# Nanobody substitutions against the adapter protein ClpS

A tryptophan in a loop, with a second on a strand, gives this site on ClpS its aromatic character. The target is the ATP-dependent Clp protease adapter protein from Micrococcaceae, and the binder is a nanobody. Every structure and binding effect described here is a computational prediction, not a measurement.

Target sequence: MSVLTSHDPTAPRAAGPAPGEAVPGGATDTAVLERPREDLALDRPWNVVVWNDPVNLMSYVAYVFRTHFGYSESRAHRLMLEVHERGRSVVATGTREKAELHVGAMHGYGLWATLEQAED

Starting nanobody: EVQLVESGGGQVETGGSLRLSCQASGSFASVYGLAWFRQRPGKEREFVATINTYTDRTTYGSSVKGRFTISRDNAKSTVYLQMNSLKPEDTAVYYCYAILLTSNSWGQGTQVTVSS

Predicted starting complex, target first:
């Protein structure tokens, strides 16, 4: 059964803006930040990484991947098995902004998640 | 930025025990967890154990579960890997890994050699 209150404010997350990151795009300052966020637009994508956490049932983890990301049952199951067997899995990739939103959502579901920039 | 220094590696006989340590320094408050990975000869780096530093929950790779124990000492900013019932297959370079929101921080590794 899914957890009723998967939004846990105590879940680890960045408490403030990451160093070197511009204020989120909702900023009203039309003064474009001195540097646009080129690392999000031009460089390697960001990975959403979910880490194995024994409090979460495997079926719950797969359910979150299906419902949040819209993955097929088989893809969600494979990603869940990677989390369980390899300790972690890259479950999504995208721009830094999208990856941050996904990590926040994973924390809200009670999953242990981080982001990292893709290698290469 | 978090710096990691592993210690405690060495040679041990089959069936023996060894305790690895990983000292973390720097921006420790941003560390969500600590992990041990290992790289056996000719193999890819593989997961060994994690501890979530907020909840103290732990997970283990199937090949080490029941034999290895990860723990930590908050006062010393140190994570440990107690390795019991060691087998030749456990011979590897063991790496400490800091789980941060936005970066990958690896230690330099410490060699563990289990002799027959």
């Amino acid at each position: 059964m899914s957890v009723l209150t998967s939004h846990d404010p105590t879940a680890p997350r960045a408490a403030g803006p990451a160093p070197g990151e511009a204020v989120p795009g909702g900023a009203t300052d039309t003064a474009v930040l001195e540097r646009p966020r080129e690392d999000l637009a031009l460089d390697r994508p960001w990975n959403v990484v979910v880490w194995n956490d024994p409090v979460n049932l495997m079926s719950y983890v797969a359910y979150v991947f299906r419902t949040h990301f819209g993955y097929s049952e088989s893809r969600a199951h494979r990603l869940m098995l990677e989390v369980h067997e390899r300790g972690r899995s890259v479950v999504a990739t995208g721009t830094r902004e999208k990856a941050e939103l996904h990590v926040g959502a994973m924390h809200g579901y009670g999953l242990w998640a981080t982001l990292e920039q893709a290698e290469d | 930025e978090v710096q990691l220094v592993e210690s405690g590696g060495g040679q041990v006989e089959t069936g023996g025990s060894l305790r690895l340590s990983c000292q973390a320094s720097g921006s420790f408050a941003s560390v969500y967890g600590l992990a041990w990975f290992r790289q056996r000869p000719g193999k890819e780096r593989e997961f060994v154990a994690t501890i979530n530093t907020y909840t103290d929950r732990t997970t283990y790779g199937s090949s080490v579960k029941g034999r290895f124990t990860i723990s930590r000492d908050n006062a010393k900013s140190t994570v440990y890997l107690q390795m019991n019932s060691l087998k030749p297959e456990d011979t590897a370079v063991y790496y400490c890994y800091a789980i941060l929101l936005t970066s990958n921080s690896w230690g330099q590794g410490t060699q563990v050699t289990v002799s027959s």

Numbering is sequential along each chain and follows no antibody scheme. Substitutions are always in the binder, and each variant is compared with the parent sequence, the best design so far.

## 1. Y54W + R57L + T102S

Is this set tolerated without loss of affinity?

Prediction: No, much affinity is lost. In CDR2, binder Arg57 forms a salt bridge with target Asp53 and lies against target Pro54 and Val55. Uncharged leucine keeps only the proline contact, a plausible reason for the drop. Binder position 54 stays clear of the target, and Ser102, like threonine, touches target Leu115.

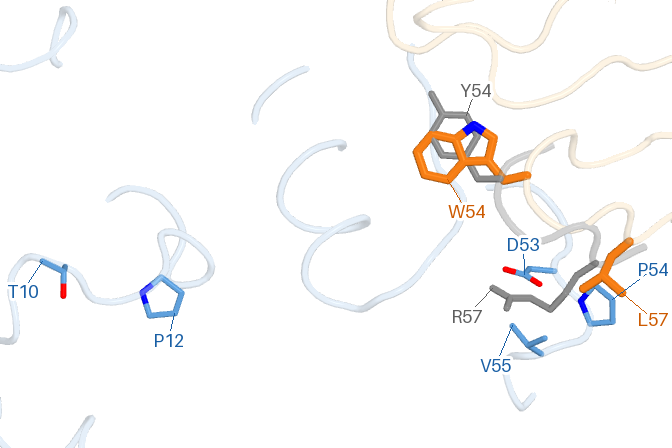
R57L and Y54W near target Asp53, Pro54 and Val55, with old side chains gray, new ones orange and target residues blue. Only one of the repeated predictions is pictured each time, with dashes for its possible hydrogen bonds; only those that persist from model to model count as bonds in the text.

## 2. I51Y + L101F

If these were the only differences from the parent sequence, would binding remain the same?

Prediction: No, it would decrease. In CDR3, binder Phe101 keeps leucine's backbone hydrogen bond to target Leu115 and adds packing against the target's helical Val103 and His107. Binder position 51 grazes target Trp112 either way. The contacts do not explain the loss.

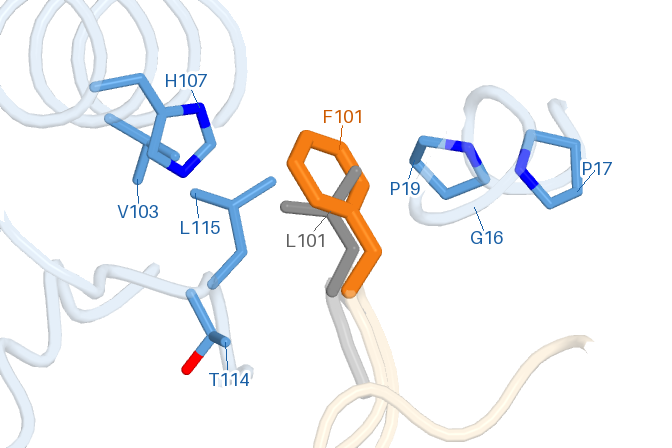
L101F with target Val103, His107 and Leu115.

## 3. V31I + Y32L + N52R

Are these substitutions likely to hurt the interaction?

Prediction: No, they should help. Binder Arg52 retains asparagine's packing on target Trp112 and adds a salt bridge to Asp53, which probably outweighs the losses. In the binder's CDR1, Leu32 only brushes target Thr114, where tyrosine packs, and position 31 remains out of contact. Binder Thr50 also loses its packing on Trp112. This variant becomes the parent sequence.

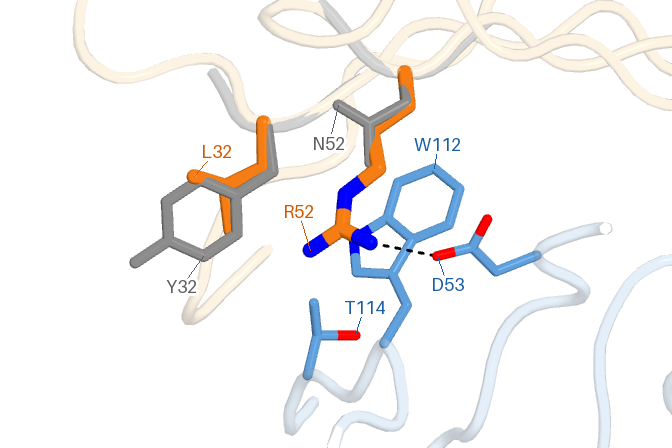
Y32L and N52R with target Asp53, Trp112 and Thr114, the old binder laid onto the new pose.

## 4. R57F + T59Y + Y97N

How does this variant compare with the parent sequence in affinity?

Prediction: It falls far short, and no reliable binding arrangement emerges. In the parent, binder Arg57 pairs with target Asp53, binder Thr59 rests on target Asn52 and Pro54, and binder Tyr97 packs on target Trp51 while hydrogen bonding to Glu116. Losing the charge, enlarging the threonine or removing the ring could each contribute.

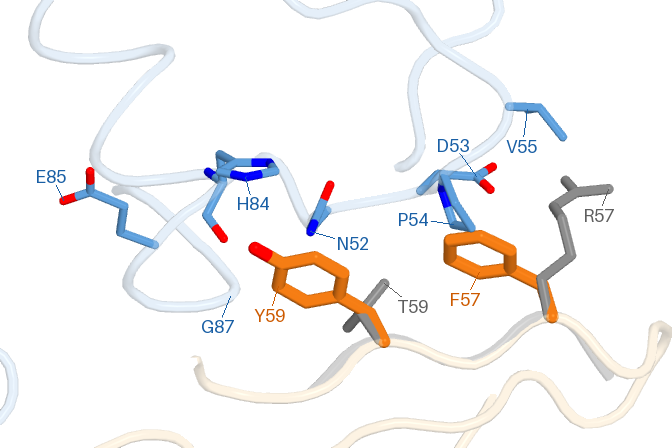
T59Y and R57F laid onto the earlier pose, with target Asn52, Asp53, Pro54 and Val55.

## 5. I51W + Y97W + L101S

Would this variant be preferred for engaging the target?

Prediction: No, the parent sequence binds far better. The variant has no dependable pose, so its contacts are unknown. Binder Ile51 has no steady contact to lose, but tryptophan at 97 lacks the hydroxyl tyrosine offers target Glu116. Serine also shrinks binder residue 101, whose backbone meets target Leu115 in the parent.

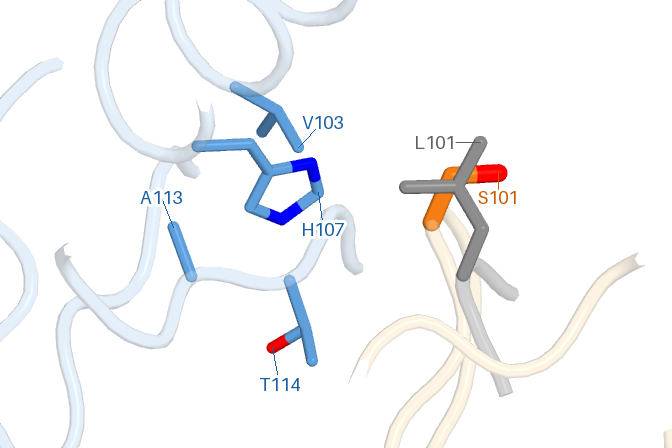
L101S with target Val103, His107, Ala113 and Thr114.

## 6. I99L + L101Y + S103M

How would you describe the impact on binding?

Prediction: Strongly negative, most likely, with no convincing complex. In the parent's CDR3, Ile99 fits against target Trp51 and Trp112, Leu101 bonds to the Leu115 backbone, and Ser103 grazes Leu115. Leucine's different branching or the added bulk at 101 and 103 may spoil that fit.

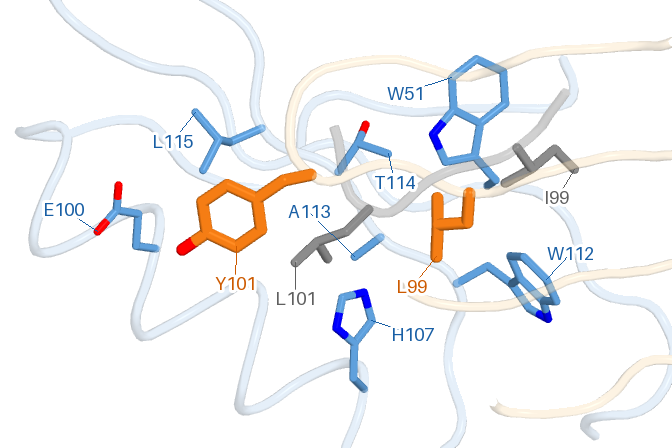
I99L and L101Y with target Trp51, His107, Trp112 and Leu115.

## 7. Y54S + Y97I + T102R

Is this combination tolerated without loss of affinity?

Prediction: Yes, and affinity even improves greatly. Binder Thr102 only skims target Trp46, Arg96 and Leu115. Arginine packs on Leu115 and reaches the helical Glu100 to form a salt bridge, despite the nearby positive charge of Arg96. This probably drives the gain, since binder position 54 still touches nothing steadily, Ile97 gives up tyrosine's contacts, and Thr50 leaves target Trp51. The variant becomes the parent sequence.

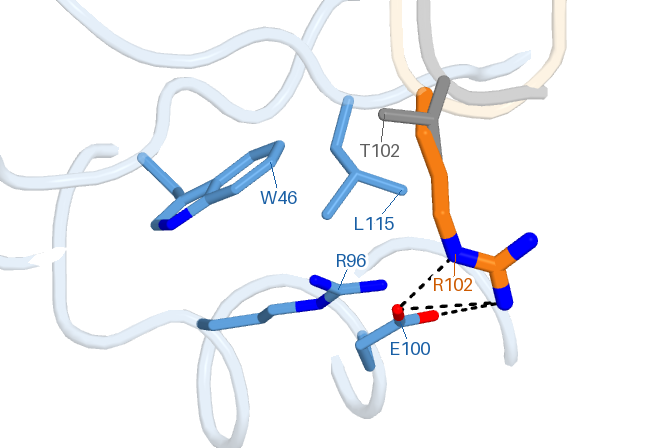
T102R with target Trp46, Arg96, Glu100 and Leu115.

## 8. I51F + R52Q + R102Y

With only these differences, would binding remain the same?

Prediction: No, it would decrease. Binder Gln52 still lies on target Trp112, and binder Tyr102 packs on target Arg96, Glu100 and Leu115, but the salt bridges to Asp53 and Glu100 disappear. Packing seems a poor replacement for charge pairing here, even with binder Thr50 regaining Trp112. Binder position 51 remains marginal.

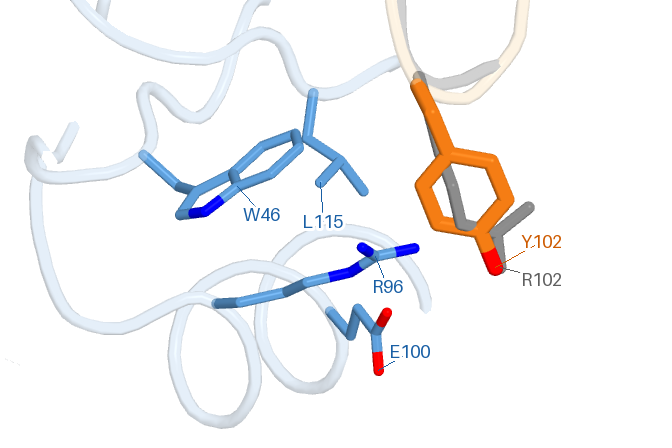
R102Y with target Trp46, Arg96, Glu100 and Leu115.

## 9. T50N + R52L + I99M

Is this set likely to hurt the interaction?

Prediction: Yes, severely, and the binder finds no reliable placement. All three parent residues meet target Trp112, though Thr50 only faintly. Leucine cannot replace the salt bridge from binder Arg52 to target Asp53, and flexible methionine may fit the target tryptophans less well than isoleucine.

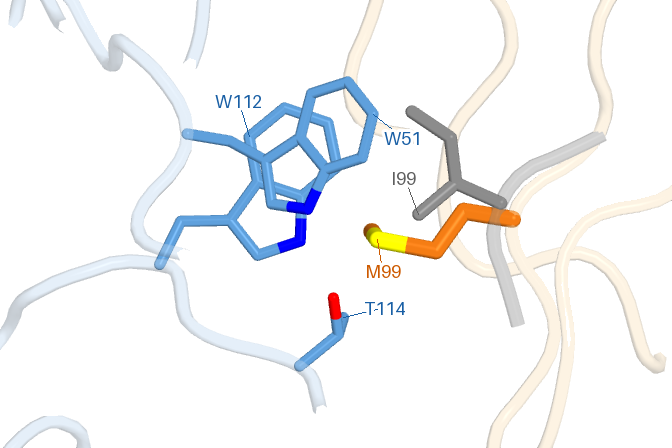
I99M laid onto the earlier pose, with target Trp51, Trp112 and Thr114.

## 10. L34F + T53L

How does this variant's affinity compare with that of the parent sequence?

Prediction: It matches closely. Binder positions 34 in CDR1 and 53 in CDR2 make no lasting target contact before or after, which probably explains their tolerance of larger side chains. The parent sequence stays.

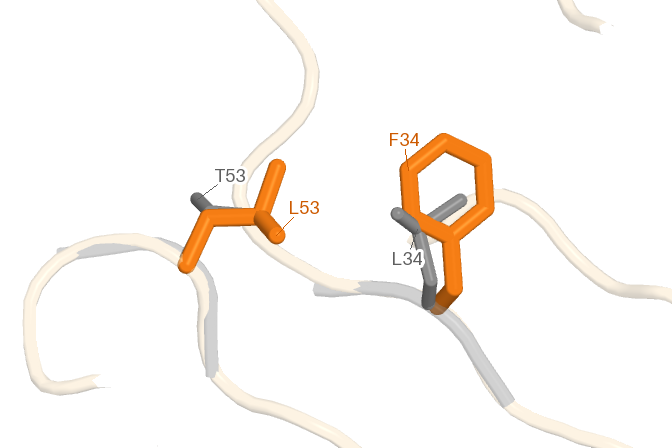
L34F and T53L, with no target residue close enough to draw.

## 11. T58I + T59R + L101N

Would this variant be preferred for engaging the target?

Prediction: No, the parent sequence binds far better. Binder Arg59 keeps threonine's packing and adds hydrogen bonds to target Asn52 and the backbone of Asp53 and Pro54, while position 58 still grazes Pro54. Binder Asn101 trades the backbone bond to target Leu115 for one to His107.

The pose shifts. Binder Glu44 gains a salt bridge to target Arg86, but binder Arg57 and Arg102 lose theirs. The new contacts apparently cannot repay those losses.

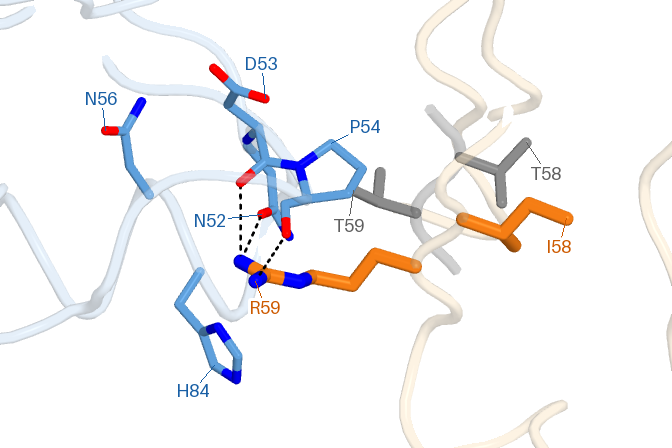
T59R and T58I with target Asn52, Asp53 and Pro54.

## 12. I51P + L100V + R102H

How would you describe the impact on binding?

Prediction: Strongly negative, most likely, and no trustworthy pose is found. Histidine is shorter than arginine and mostly neutral, so it is a poor partner for target Glu100. Binder Ile51 and Leu100 only brush target Trp112 and Thr114 respectively, though proline could distort the binder's own backbone.

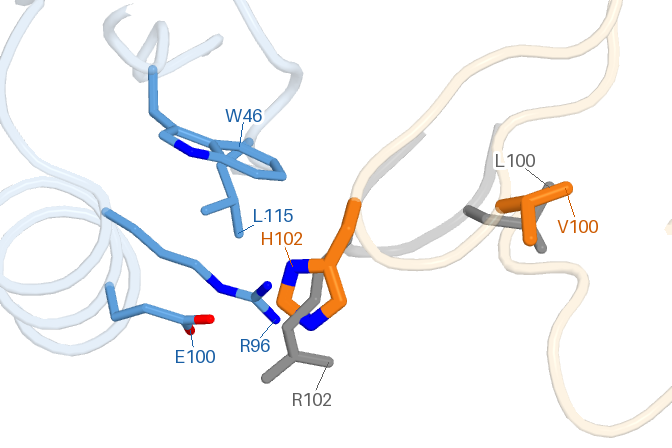
R102H and L100V laid onto the earlier pose, with target Arg96, Glu100 and Leu115.

## 13. I51W + T59Y + L101I

Are these substitutions tolerated without loss of affinity?

Prediction: No, affinity drops sharply. Binder Tyr59 adds a hydrogen bond to target Asn52, and position 51 still grazes target Trp112. However, the binder shifts, its Arg57 leaves target Pro54, and its Ile101 makes only glancing contacts, without the backbone bond to target Leu115. Losing that anchor may contribute.

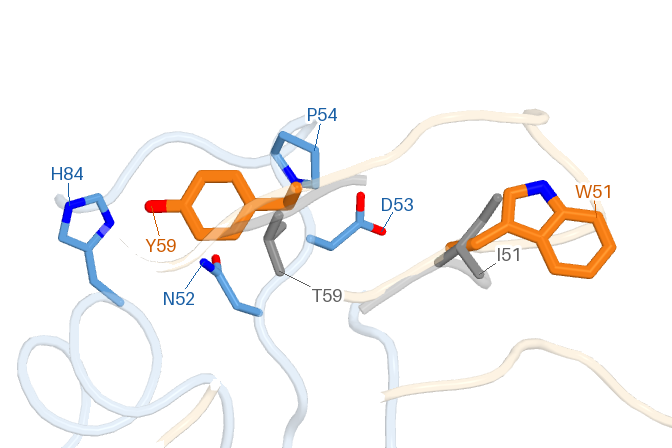
T59Y and I51W with target Asn52, Asp53 and Pro54.

## 14. I51T + L101P + S103D

With only these differences, would binding remain the same?

Prediction: No, it would decrease greatly. Binder positions 101 and 103 keep their backbone bonds to target Leu115, Asp103 adds a bond to the backbone of target Gln117, and position 51 stays peripheral. The pose moves, perhaps because proline constrains CDR3, but the contacts alone do not account for the result.

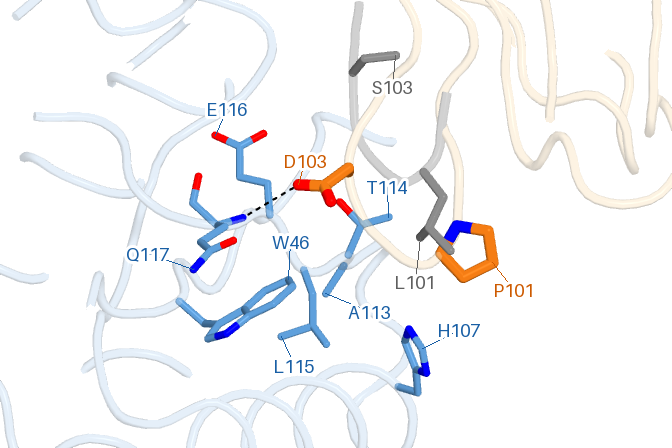
L101P and S103D with target Leu115, Glu116 and Gln117.

## 15. F28I + I97Y

Is this pair likely to hurt the interaction?

Prediction: No, it should help. Binder Ile97 has no steady contact, whereas the restored tyrosine lays its ring on target Trp51 and hydrogen bonds to Arg88. Binder Thr50 also returns to Trp51, although Ser103 loses its backbone bond to target Leu115. Position 28 in CDR1 stays out of contact, making tyrosine the likelier contributor. This variant becomes the parent sequence.

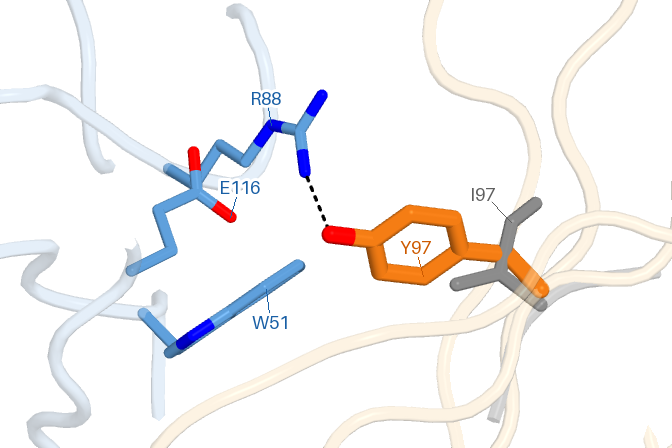
I97Y with target Trp51, Arg88 and Glu116.

## 16. L32I + I99V + R102E

How does this variant compare with the parent sequence in affinity?

Prediction: It falls short. Binder Glu102 forms a salt bridge with target Arg96 but faces the like charge of Glu100, the reverse of arginine's situation. Binder Val99 still touches both target tryptophans, position 32 remains marginal, and Ser103 regains its backbone bond. Pairing with Glu100 may be the better choice, though valine's smaller surface could also matter.

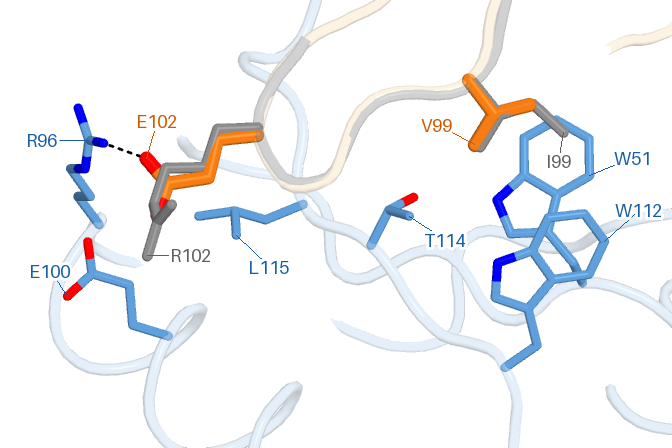
R102E and I99V with target Trp51, Arg96, Glu100 and Trp112.

## What this target wants from a binder

The best design is variant 15, which carries F28I + V31I + Y32L + N52R + Y54S + T102R relative to the start. It is predicted to bind far better, with a confidently modelled interface.

Final nanobody: EVQLVESGGGQVETGGSLRLSCQASGSIASILGLAWFRQRPGKEREFVATIRTSTDRTTYGSSVKGRFTISRDNAKSTVYLQMNSLKPEDTAVYYCYAILLRSNSWGQGTQVTVSS

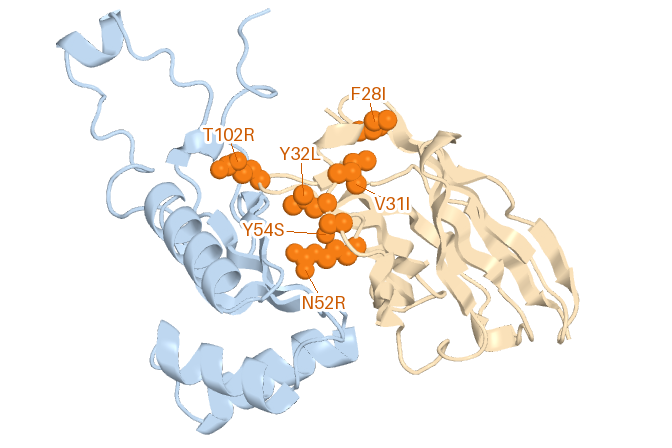
The final complex, with the target pale blue, the binder pale orange and side chains that differ from the start as orange spheres.

Every variant combines substitutions, so preferences at single positions are inferences. The predictions favor long, positive side chains facing the target's acids: binder Arg52 and Arg57 at Asp53, and Arg102 at Glu100. They favor binder Ile99 against target Trp51 and Trp112, and Tyr97, with its ring on Trp51 and its hydroxyl at Arg88.

Around these, binder Leu101 holds the backbone of target Leu115, compact Thr59 fits target Asn52 and Pro54, and Asn104 hydrogen bonds to target Glu116. The binder's framework Phe37 and Phe47 cover target Arg86 to Arg88.

The predictions disfavor removing the binder's interface arginines, enlarging Thr59, or replacing Ile99, Leu101 or even the peripheral Ile51. Extra contacts are not expected to help when they come at the cost of the existing salt bridges or backbone pairing.